Substitutions in a nanobody designed against a DUF952 domain protein

The target was a bacterial DUF952 domain-containing protein.

Target sequence: MPADIRPDKTYVFHFCRQKDWENAIETGRYHGSELDQRDGFIHFSTAGQVRETAALHLEGIQDLVLLQIEADSLGDALKWEPSRGGILFPHLYGALHIDQVIAAYPLQLDEAGQHIFPDLGQ

Starting nanobody, numbered sequentially along the chain: QVQLVESGGGLVQPGRSLRLSCAASGYTISGKIMAWYRQAPGKQRELVASIFKKDNTLYADSVKGRFTISRDNGKNTVYLQMNSLKPEDTAVYYCNVAVSNYWGQGTQVTVSS

Structure prediction before any mutation:
């Protein structure tokens, strides 16, 4: 067989409030924020998009949790669609099952009020 | 059949520590989301701590910096280290397999001067 150059796993990320995550663990499913439900899909970000998304829409929020999901686990329900600035963003049409989440990171604020992100590997 | 057995609760003075254990059988905890909940008399059950597949953790604000969730996959056991205990930590503590209906019987923690 030809050499199989396997790409690294692709991760997508979602910002949620810690209380919403706590509720989702109890039910097993997360249906998105009020904004997500209004728009009809759960907004995700790539590792390269999270900082700008937080700065534009989530500035100063102290109870944020960043969820990490392997994009492949979301299947065909994950669509890449133009959004802010015409750039493609990952949108999940459907609920997020809790067992698809591989990590959750509480986001602290720095001295300037901006969120501190963990190493997301991209 | 899944069985979760909590242990390690007791009566302690404020400022002291306890370590809770949750031994699982009939279910492998490796690669799963595991959680500790607590319920004080007359209150709703609340999530205290959770641990994810990558072993990163999430805590309720009321316990952040004082409690630590961990697991030993070899012993199929989840732990809750509770430091700097306060009277408001008094509750029955339950471990749980997230997204499932498997609960242990709970272990009582009482913090009283």
């Amino acid at each position: 067989m030809p050499a199989d150059i396997r790409p690294d796993k692709t991760y997508v990320f979602h910002f949620c409030r810690q209380k919403d995550w706590e509720n989702a663990i109890e039910t097993g499913r997360y249906h998105g924020s009020e904004l997500d439900q209004r728009d009809g899909f759960i907004h995700f970000s790539t590792a390269g998009q999270v900082r700008e998304t937080a700065a534009l829409h989530l500035e100063g929020i102290q109870d944020l949790v960043l969820l990490q999901i392997e994009a492949d686990s979301l299947g065909d329900a994950l669509k890449w669609e133009p959004s802010r600035g015409g750039i493609l963003f990952p949108h999940l049409y459907g609920a997020l099952h809790i067992d698809q989440v591989i990590a959750a990171y509480p986001l602290q604020l720095d001295e300037a009020g901006q969120h501190i992100f963990p190493d997301l590997g991209q | 059949q899944v069985q979760l057995v909590e242990s390690g609760g007791g009566l302690v003075q404020p400022g002291r520590s306890l370590r809770l254990s949750c031994a699982a059988s009939g279910y492998t905890i490796s690669g799963k989301i595991m959680a500790w909940y607590r319920q004080a008399p007359g209150k709703q059950r609340e999530l205290v701590a959770s641990i994810f597949k990558k072993d990163n953790t999430l805590y309720a604000d009321s316990v952040k910096g004082r409690f630590t969730i961990s697991r030993d996959n070899g012993k199929n056991t989840v732990y809750l280290q509770m430091n700097s205990l306060k009277p408001e930590d008094t509750a029955v503590y339950y471990c749980n397999v997230a997204v499932s209906n498997y609960w242990g019987q709970g272990t009582q923690v009482t913090v009283s001067s």

All structures and binding effects described here came from computer prediction, not from laboratory measurement.

The first mutant carried L58E in the binder's CDR2, where leucine had lain against target Q18, W21, V65 and P106. Given this substitution, the model expected greatly diminished binding. It produced no reliable pose, plausibly because a carboxylate is costly to bury against a mostly nonpolar patch.

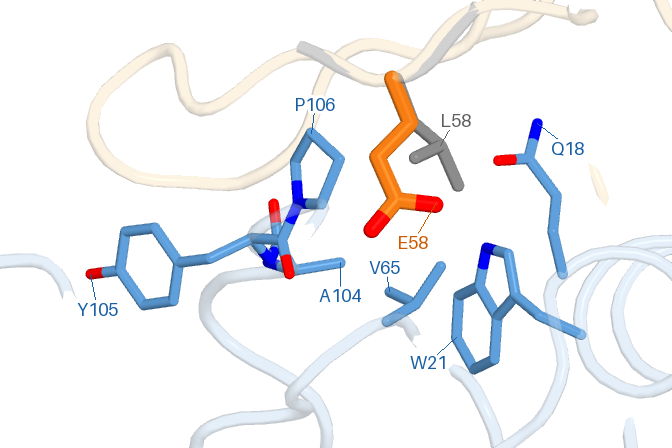
L58E overlaid on the parent pose near target Q18, W21, V65 and P106, with the old side chain gray, the new one orange and target residues blue. Here and below, any dashes link polar atoms that lie close in one sampled model; a bond that most other predictions lack is treated as absent in the text.

L58V shortened the same leucine while keeping it hydrophobic. Calculations indicated that this strongly disfavored complex formation, and the binder could not be placed with confidence. Valine branches close to the backbone and may have lacked the reach to cover the patch.

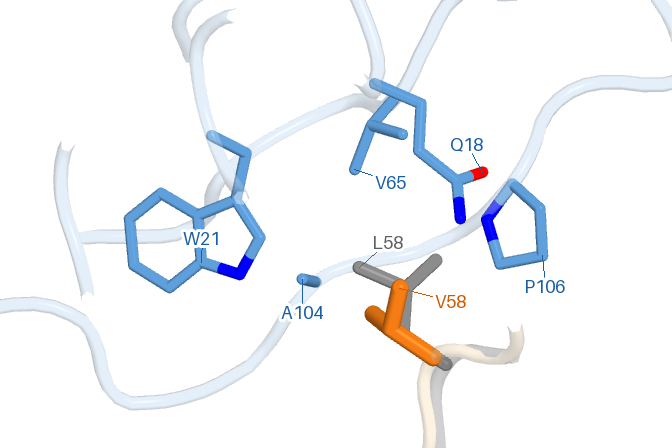
L58V overlaid on the parent pose near target W21, V65 and P106.

L58Y put an aromatic ring in that leucine's place. Predicted binding was severely impaired, again without a dependable pose. With charged, smaller and larger replacements all faring poorly, the site appeared to select for leucine's shape as well as its hydrophobicity.

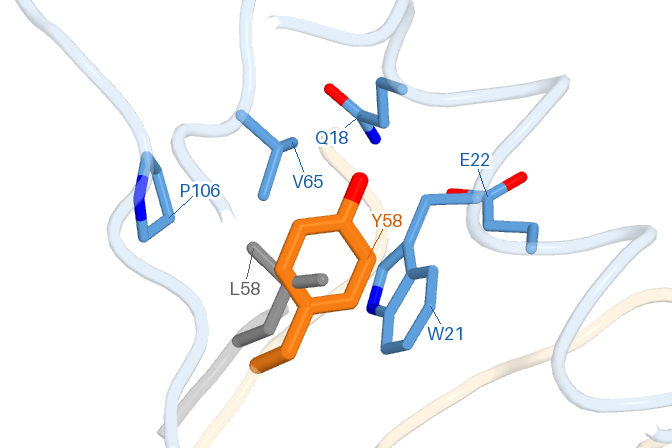
L58Y with target Q18, W21, V65 and P106.

F52R replaced the CDR2 phenylalanine that rested on target W21, V101, A103 and A104. The computed verdict was highly detrimental, and the binding mode became uncertain. A flexible, charged side chain was probably a poor substitute for a flat ring among these nonpolar residues.

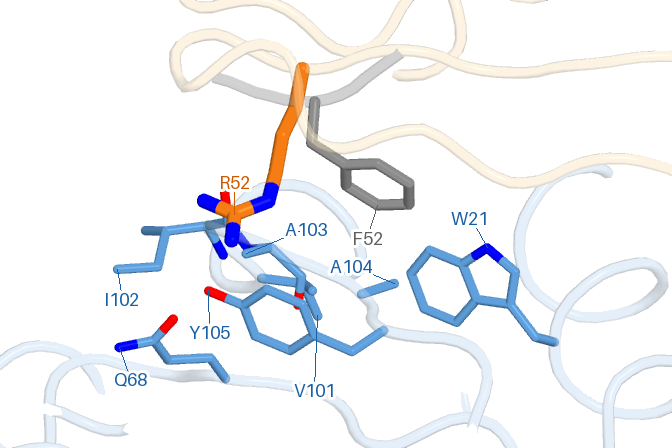
F52R overlaid on the parent pose near target W21, V101, A103 and A104.

S50G removed a CDR2 side chain that only grazed target W21 and I25. The mutant was predicted to bind much more loosely than the parent sequence, with no trustworthy pose. Such light contacts did not explain the loss, though glycine may have made the binder's own backbone too flexible.

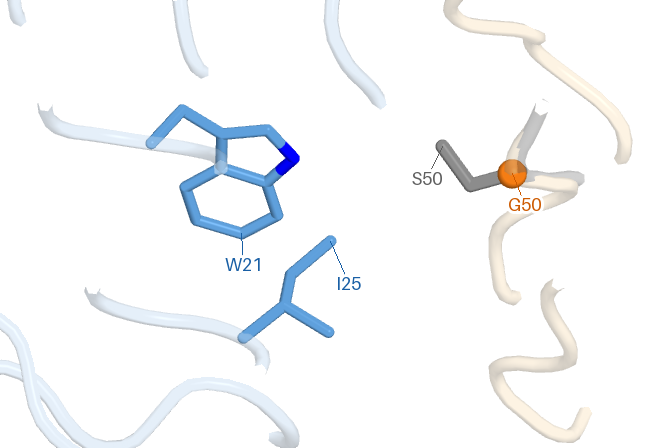
S50G overlaid on the parent pose beside target W21 and I25.

The next mutant combined S50Q, F52S and K54P. In the binder, S50 had brushed target W21 and I25, F52 had covered the patch around W21, and K54 had leaned on target I102. Predicted affinity decreased, and no convincing complex emerged. Loss of the ring or a proline constraint on CDR2 could have contributed, but the effects could not be separated.

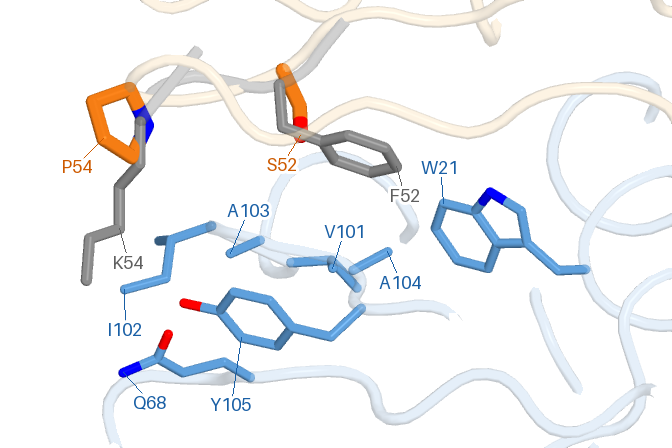
F52S and K54P overlaid on the parent pose near target W21, V101, I102 and A103.

N56F changed a CDR2 asparagine that touched target A103 and hydrogen-bonded to the backbone of A104. The model expected far weaker binding and did not settle on a pose. Phenylalanine cannot make that side-chain bond and was probably too bulky so close to the target strand.

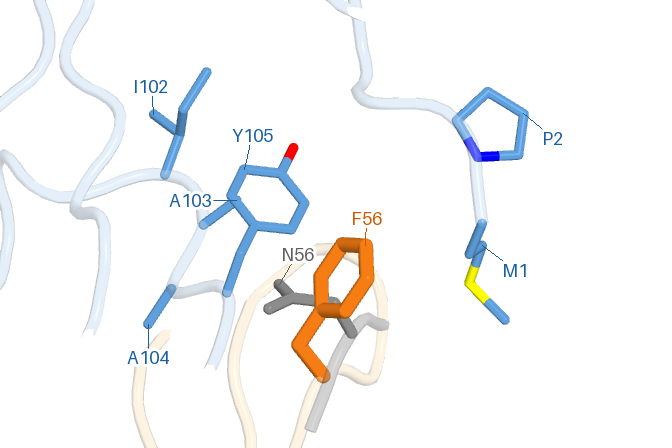
N56F with target I102, A103, A104 and Y105.

F52W enlarged the binder ring lying on target W21, V101, A103 and A104. By calculation, this weighed heavily against complex formation and left the pose unresolved. Aromatic character alone was evidently insufficient, and the indole may have been too wide for the space.

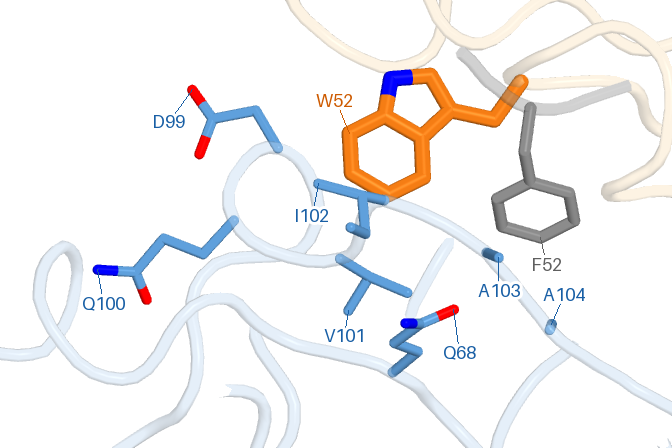
F52W overlaid on the parent pose near target V101, I102, A103 and A104.

I33L, N56R and L58F were made together. The binder's CDR1 residue I33 had contacted target I98, N56 had bonded to the A104 backbone, and L58 had sat on the patch around V65 and P106. Modelled binding was badly impaired, with no credible placement. The larger residues at 56 and 58 echoed earlier losses, and nothing could be concluded about I33L alone.

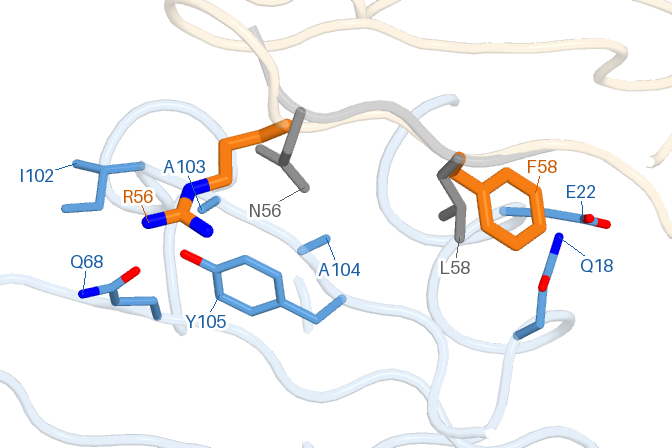
N56R and L58F overlaid on the parent pose near target Q18, E22, A103 and A104.

V99G removed the CDR3 side chain that had rested against target I98. The computed verdict was strongly beneficial, and this mutant became the parent sequence. Binder G99 formed a backbone-to-backbone hydrogen bond with target I25, while binder L58 lost its contact with W21. Glycine probably let CDR3 approach the helix closely enough to bond, which appeared to be worth more than the valine's packing.

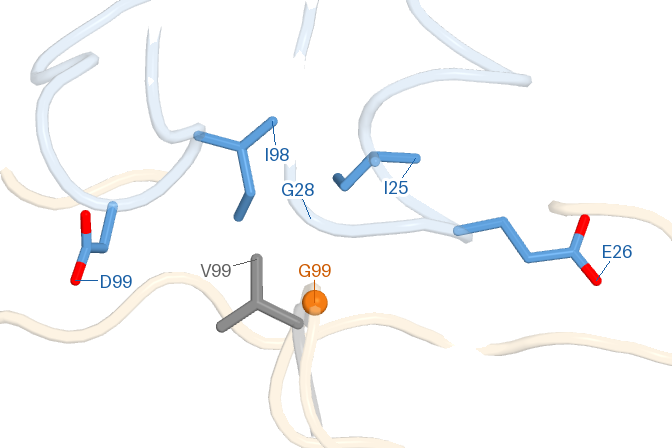
V99G with target I25, E26, I98 and D99.

G99Q added a polar side chain to the glycine that bonded to target I25. The mutant was predicted to be a much looser binder than its parent. The glutamine lay against the target's D99 and the backbone bond was gone, consistent with a side chain holding the loop away from the helix.

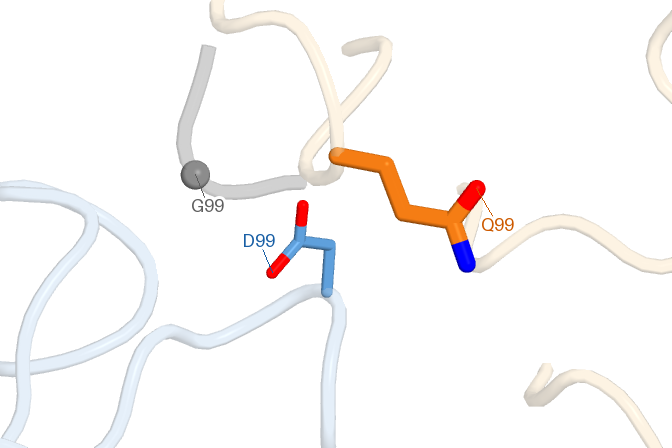
G99Q beside target D99, with the parent binder overlaid on the new pose.

F52V exchanged the binder ring on target W21, V101, A103 and A104 for a small aliphatic group. Predicted affinity fell sharply, and the pose was no longer well defined. Valine probably left too much of the patch uncovered, suggesting that this position needed something close to phenylalanine's size and shape.

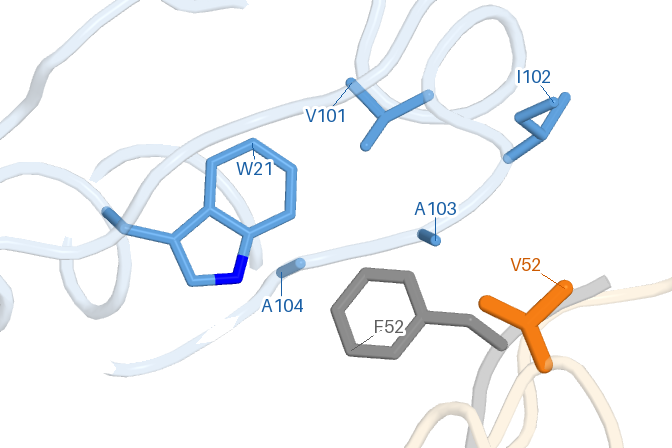
F52V overlaid on the parent pose near target W21, V101, A103 and A104.

G99D placed a short acidic side chain at the binder's backbone contact with target I25. The model expected diminished binding. The aspartate touched target I98, as valine once had, but lost the bond to I25 and sat near the like charge of target D99. Repulsion may have contributed, although neutral glutamine had fared worse, so the presence of any side chain was the likelier problem.

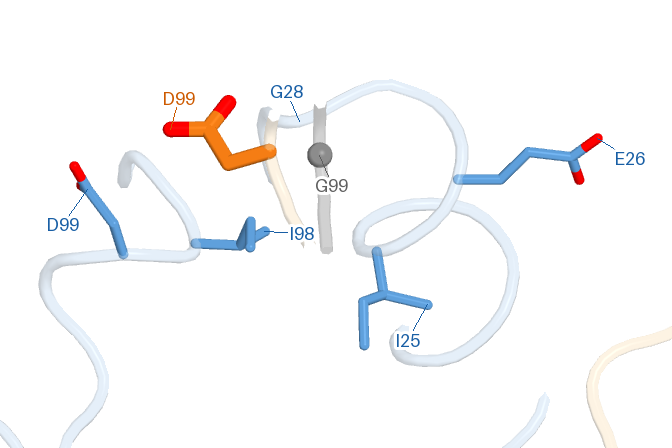
G99D with target I25, I98 and D99.

K53L replaced a CDR2 lysine that lay along target I102. Calculations indicated that complex formation was strongly disfavored, and they yielded no firm pose. The packing contact did not account for this, since leucine should suit an isoleucine neighbor. The position may have needed a long side chain with a positive tip.

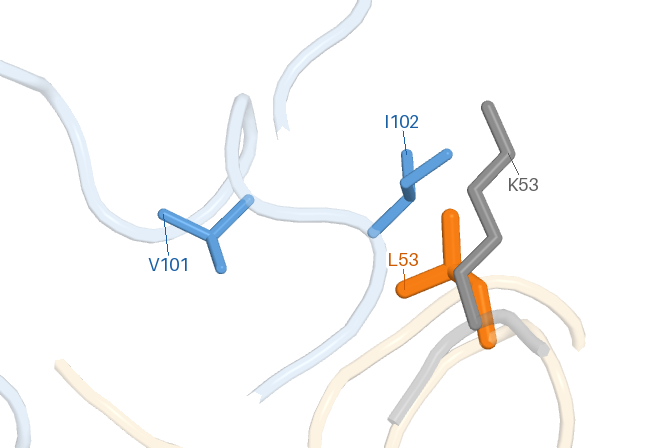
K53L with target V101 and I102.

Another mutant combined N56G, L58E and G99E. Binder N56 had touched target A103 and bonded to A104, L58 had contacted V65 and P106, and G99 had bonded to I25. Together the substitutions greatly impaired predicted binding. The binder adopted a different pose, in which G56 and E58 had no stable contacts and E99 met target T10 and W80. Removing several anchors at once probably cost the original binding mode, with no single substitution identifiable as the cause.

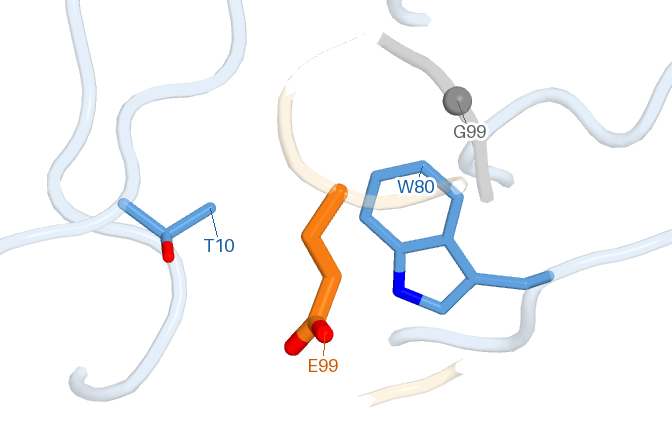
G99E near target T10 and W80, with the parent binder overlaid on the new pose.

N56S shortened the binder residue that touched target A103 and bonded to the A104 backbone. The computed verdict was a large benefit, and S56 joined G99 in the parent sequence. Serine kept both interactions and added contact with target Y105. A smaller hydrogen-bonding group probably let CDR2 sit more snugly against the strand.

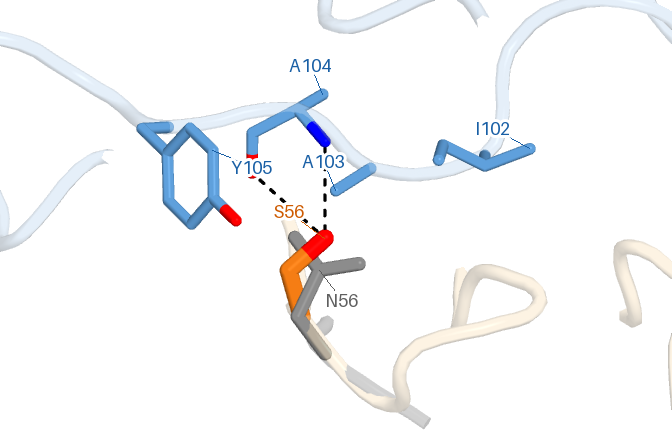
N56S with target A103, A104 and Y105.

F52Y, K53R and K54L were introduced together in CDR2. In this parent, F52 contacted target W21 and V101 through A104. Both lysines lay against target I102 and made backbone-to-backbone hydrogen bonds with it, and K54 also touched A103. The mutant was predicted to bind more tightly, and all three substitutions were carried forward.

Binder Y52 gained a hydrogen bond to target W21 and kept the ring's packing except at I102. R53 added a salt bridge to target E70, L54 retained the lysine's contacts, and both backbone bonds survived, although binder A98 lost contact with target I25. The new polar interactions offered a plausible explanation, but no substitution was tested alone.

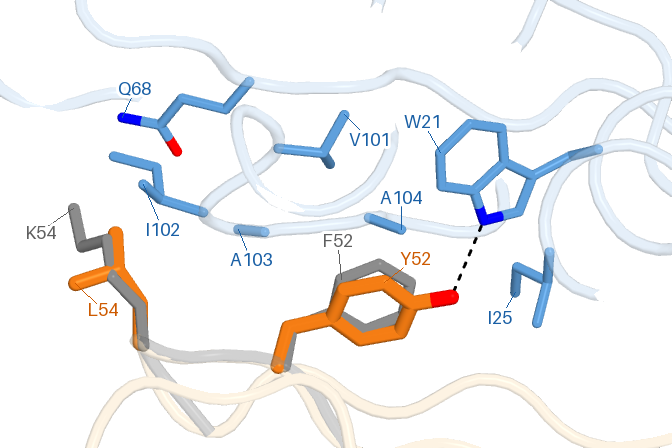
F52Y and K54L with target W21, V101, I102, A103 and A104.

S50P, Y52F and L58F came next as one mutant. Binder S50 had barely reached target I25, Y52 had packed against and bonded to W21, and L58 had covered V65, A104 and P106. Predicted affinity dropped steeply. P50 pressed on I25, F52 regained I102, and F58 extended to Q18 and W21, but the hydrogen bond to W21 and the contact between binder S56 and target Y105 disappeared. Proline or the bulkier residue at 58 may have displaced CDR2. Whatever the cause, broader packing did not bring better predicted binding.

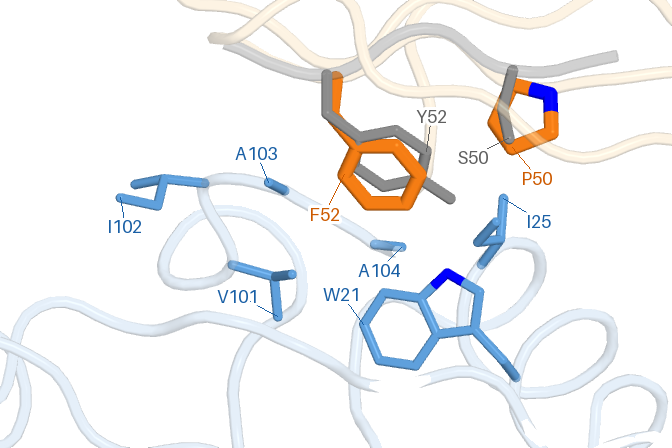
S50P and Y52F with target W21, I25, V101 and A103.

L54Y enlarged the binder residue that lay on target I102 and A103 and bonded to I102 through its backbone. The model expected weaker binding, so the parent sequence was retained. Tyrosine contacted target D4 instead, the backbone bond was lost, and binder S56 no longer touched Y105. The ring probably pulled this part of CDR2 off the strand. New framework contacts, a salt bridge from R45 to target E26 and packing of L47 on I25, did not appear to compensate.

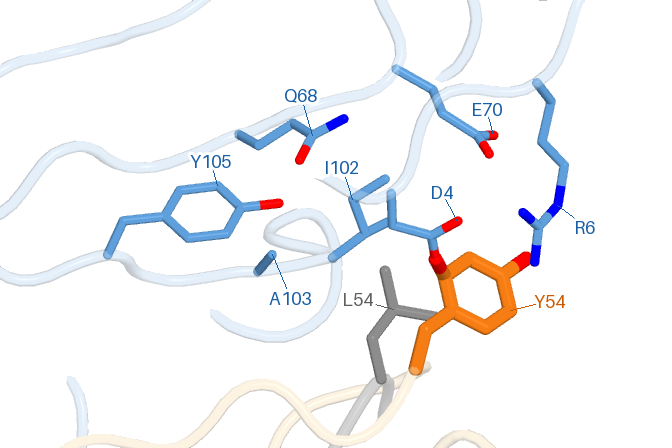
L54Y with target D4, I102, A103 and Y105.

The best design overall carried F52Y, K53R, K54L, N56S and V99G. It was predicted to bind far better than the starting nanobody, with a confidently modelled interface.

Final sequence: QVQLVESGGGLVQPGRSLRLSCAASGYTISGKIMAWYRQAPGKQRELVASIYRLDSTLYADSVKGRFTISRDNGKNTVYLQMNSLKPEDTAVYYCNVAGSNYWGQGTQVTVSS

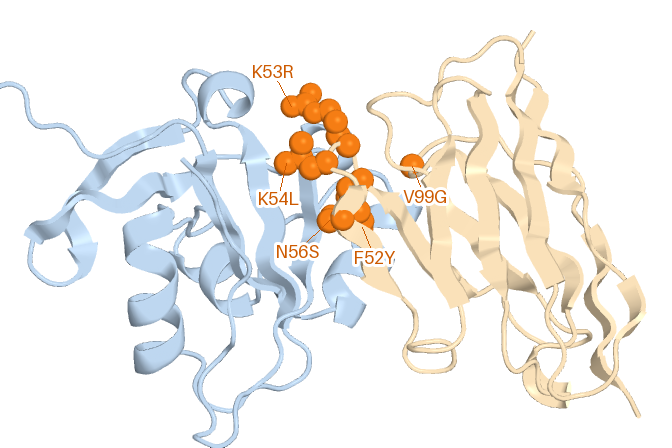
The final complex, with the target pale blue, the binder pale orange and the side chains that differ from the start shown as orange spheres.

The predictions favored a binder whose CDR2 lay closely along the target strand from I102 to P106. Position 52 needed a single aromatic ring over target W21, V101, A103 and A104, and tyrosine there also bonded to W21. Position 53 suited a long basic residue, with arginine reaching target E70, while 54 accepted lysine or leucine, both with a backbone bond to I102. Position 56 favored a small polar side chain able to bond to the A104 backbone, and 58 favored leucine over V65 and P106. Serine 50 was best left alone despite its slight contact.

On the target's helices, the predictions favored glycine at binder position 99, which allowed a backbone bond to I25. Binder I33 on target I98, Y37 on E26, L47 on E22 and the Y59 backbone bond to Q18 completed the interface, although none was varied on its own. The changes the model disfavored were charged, smaller or wider residues at 52 and 58, leucine at 53, aromatic bulk at 54 or 56, and every side chain tried at 99. The largest predicted gains came from making side chains smaller where that kept or created a hydrogen bond to the target's backbone.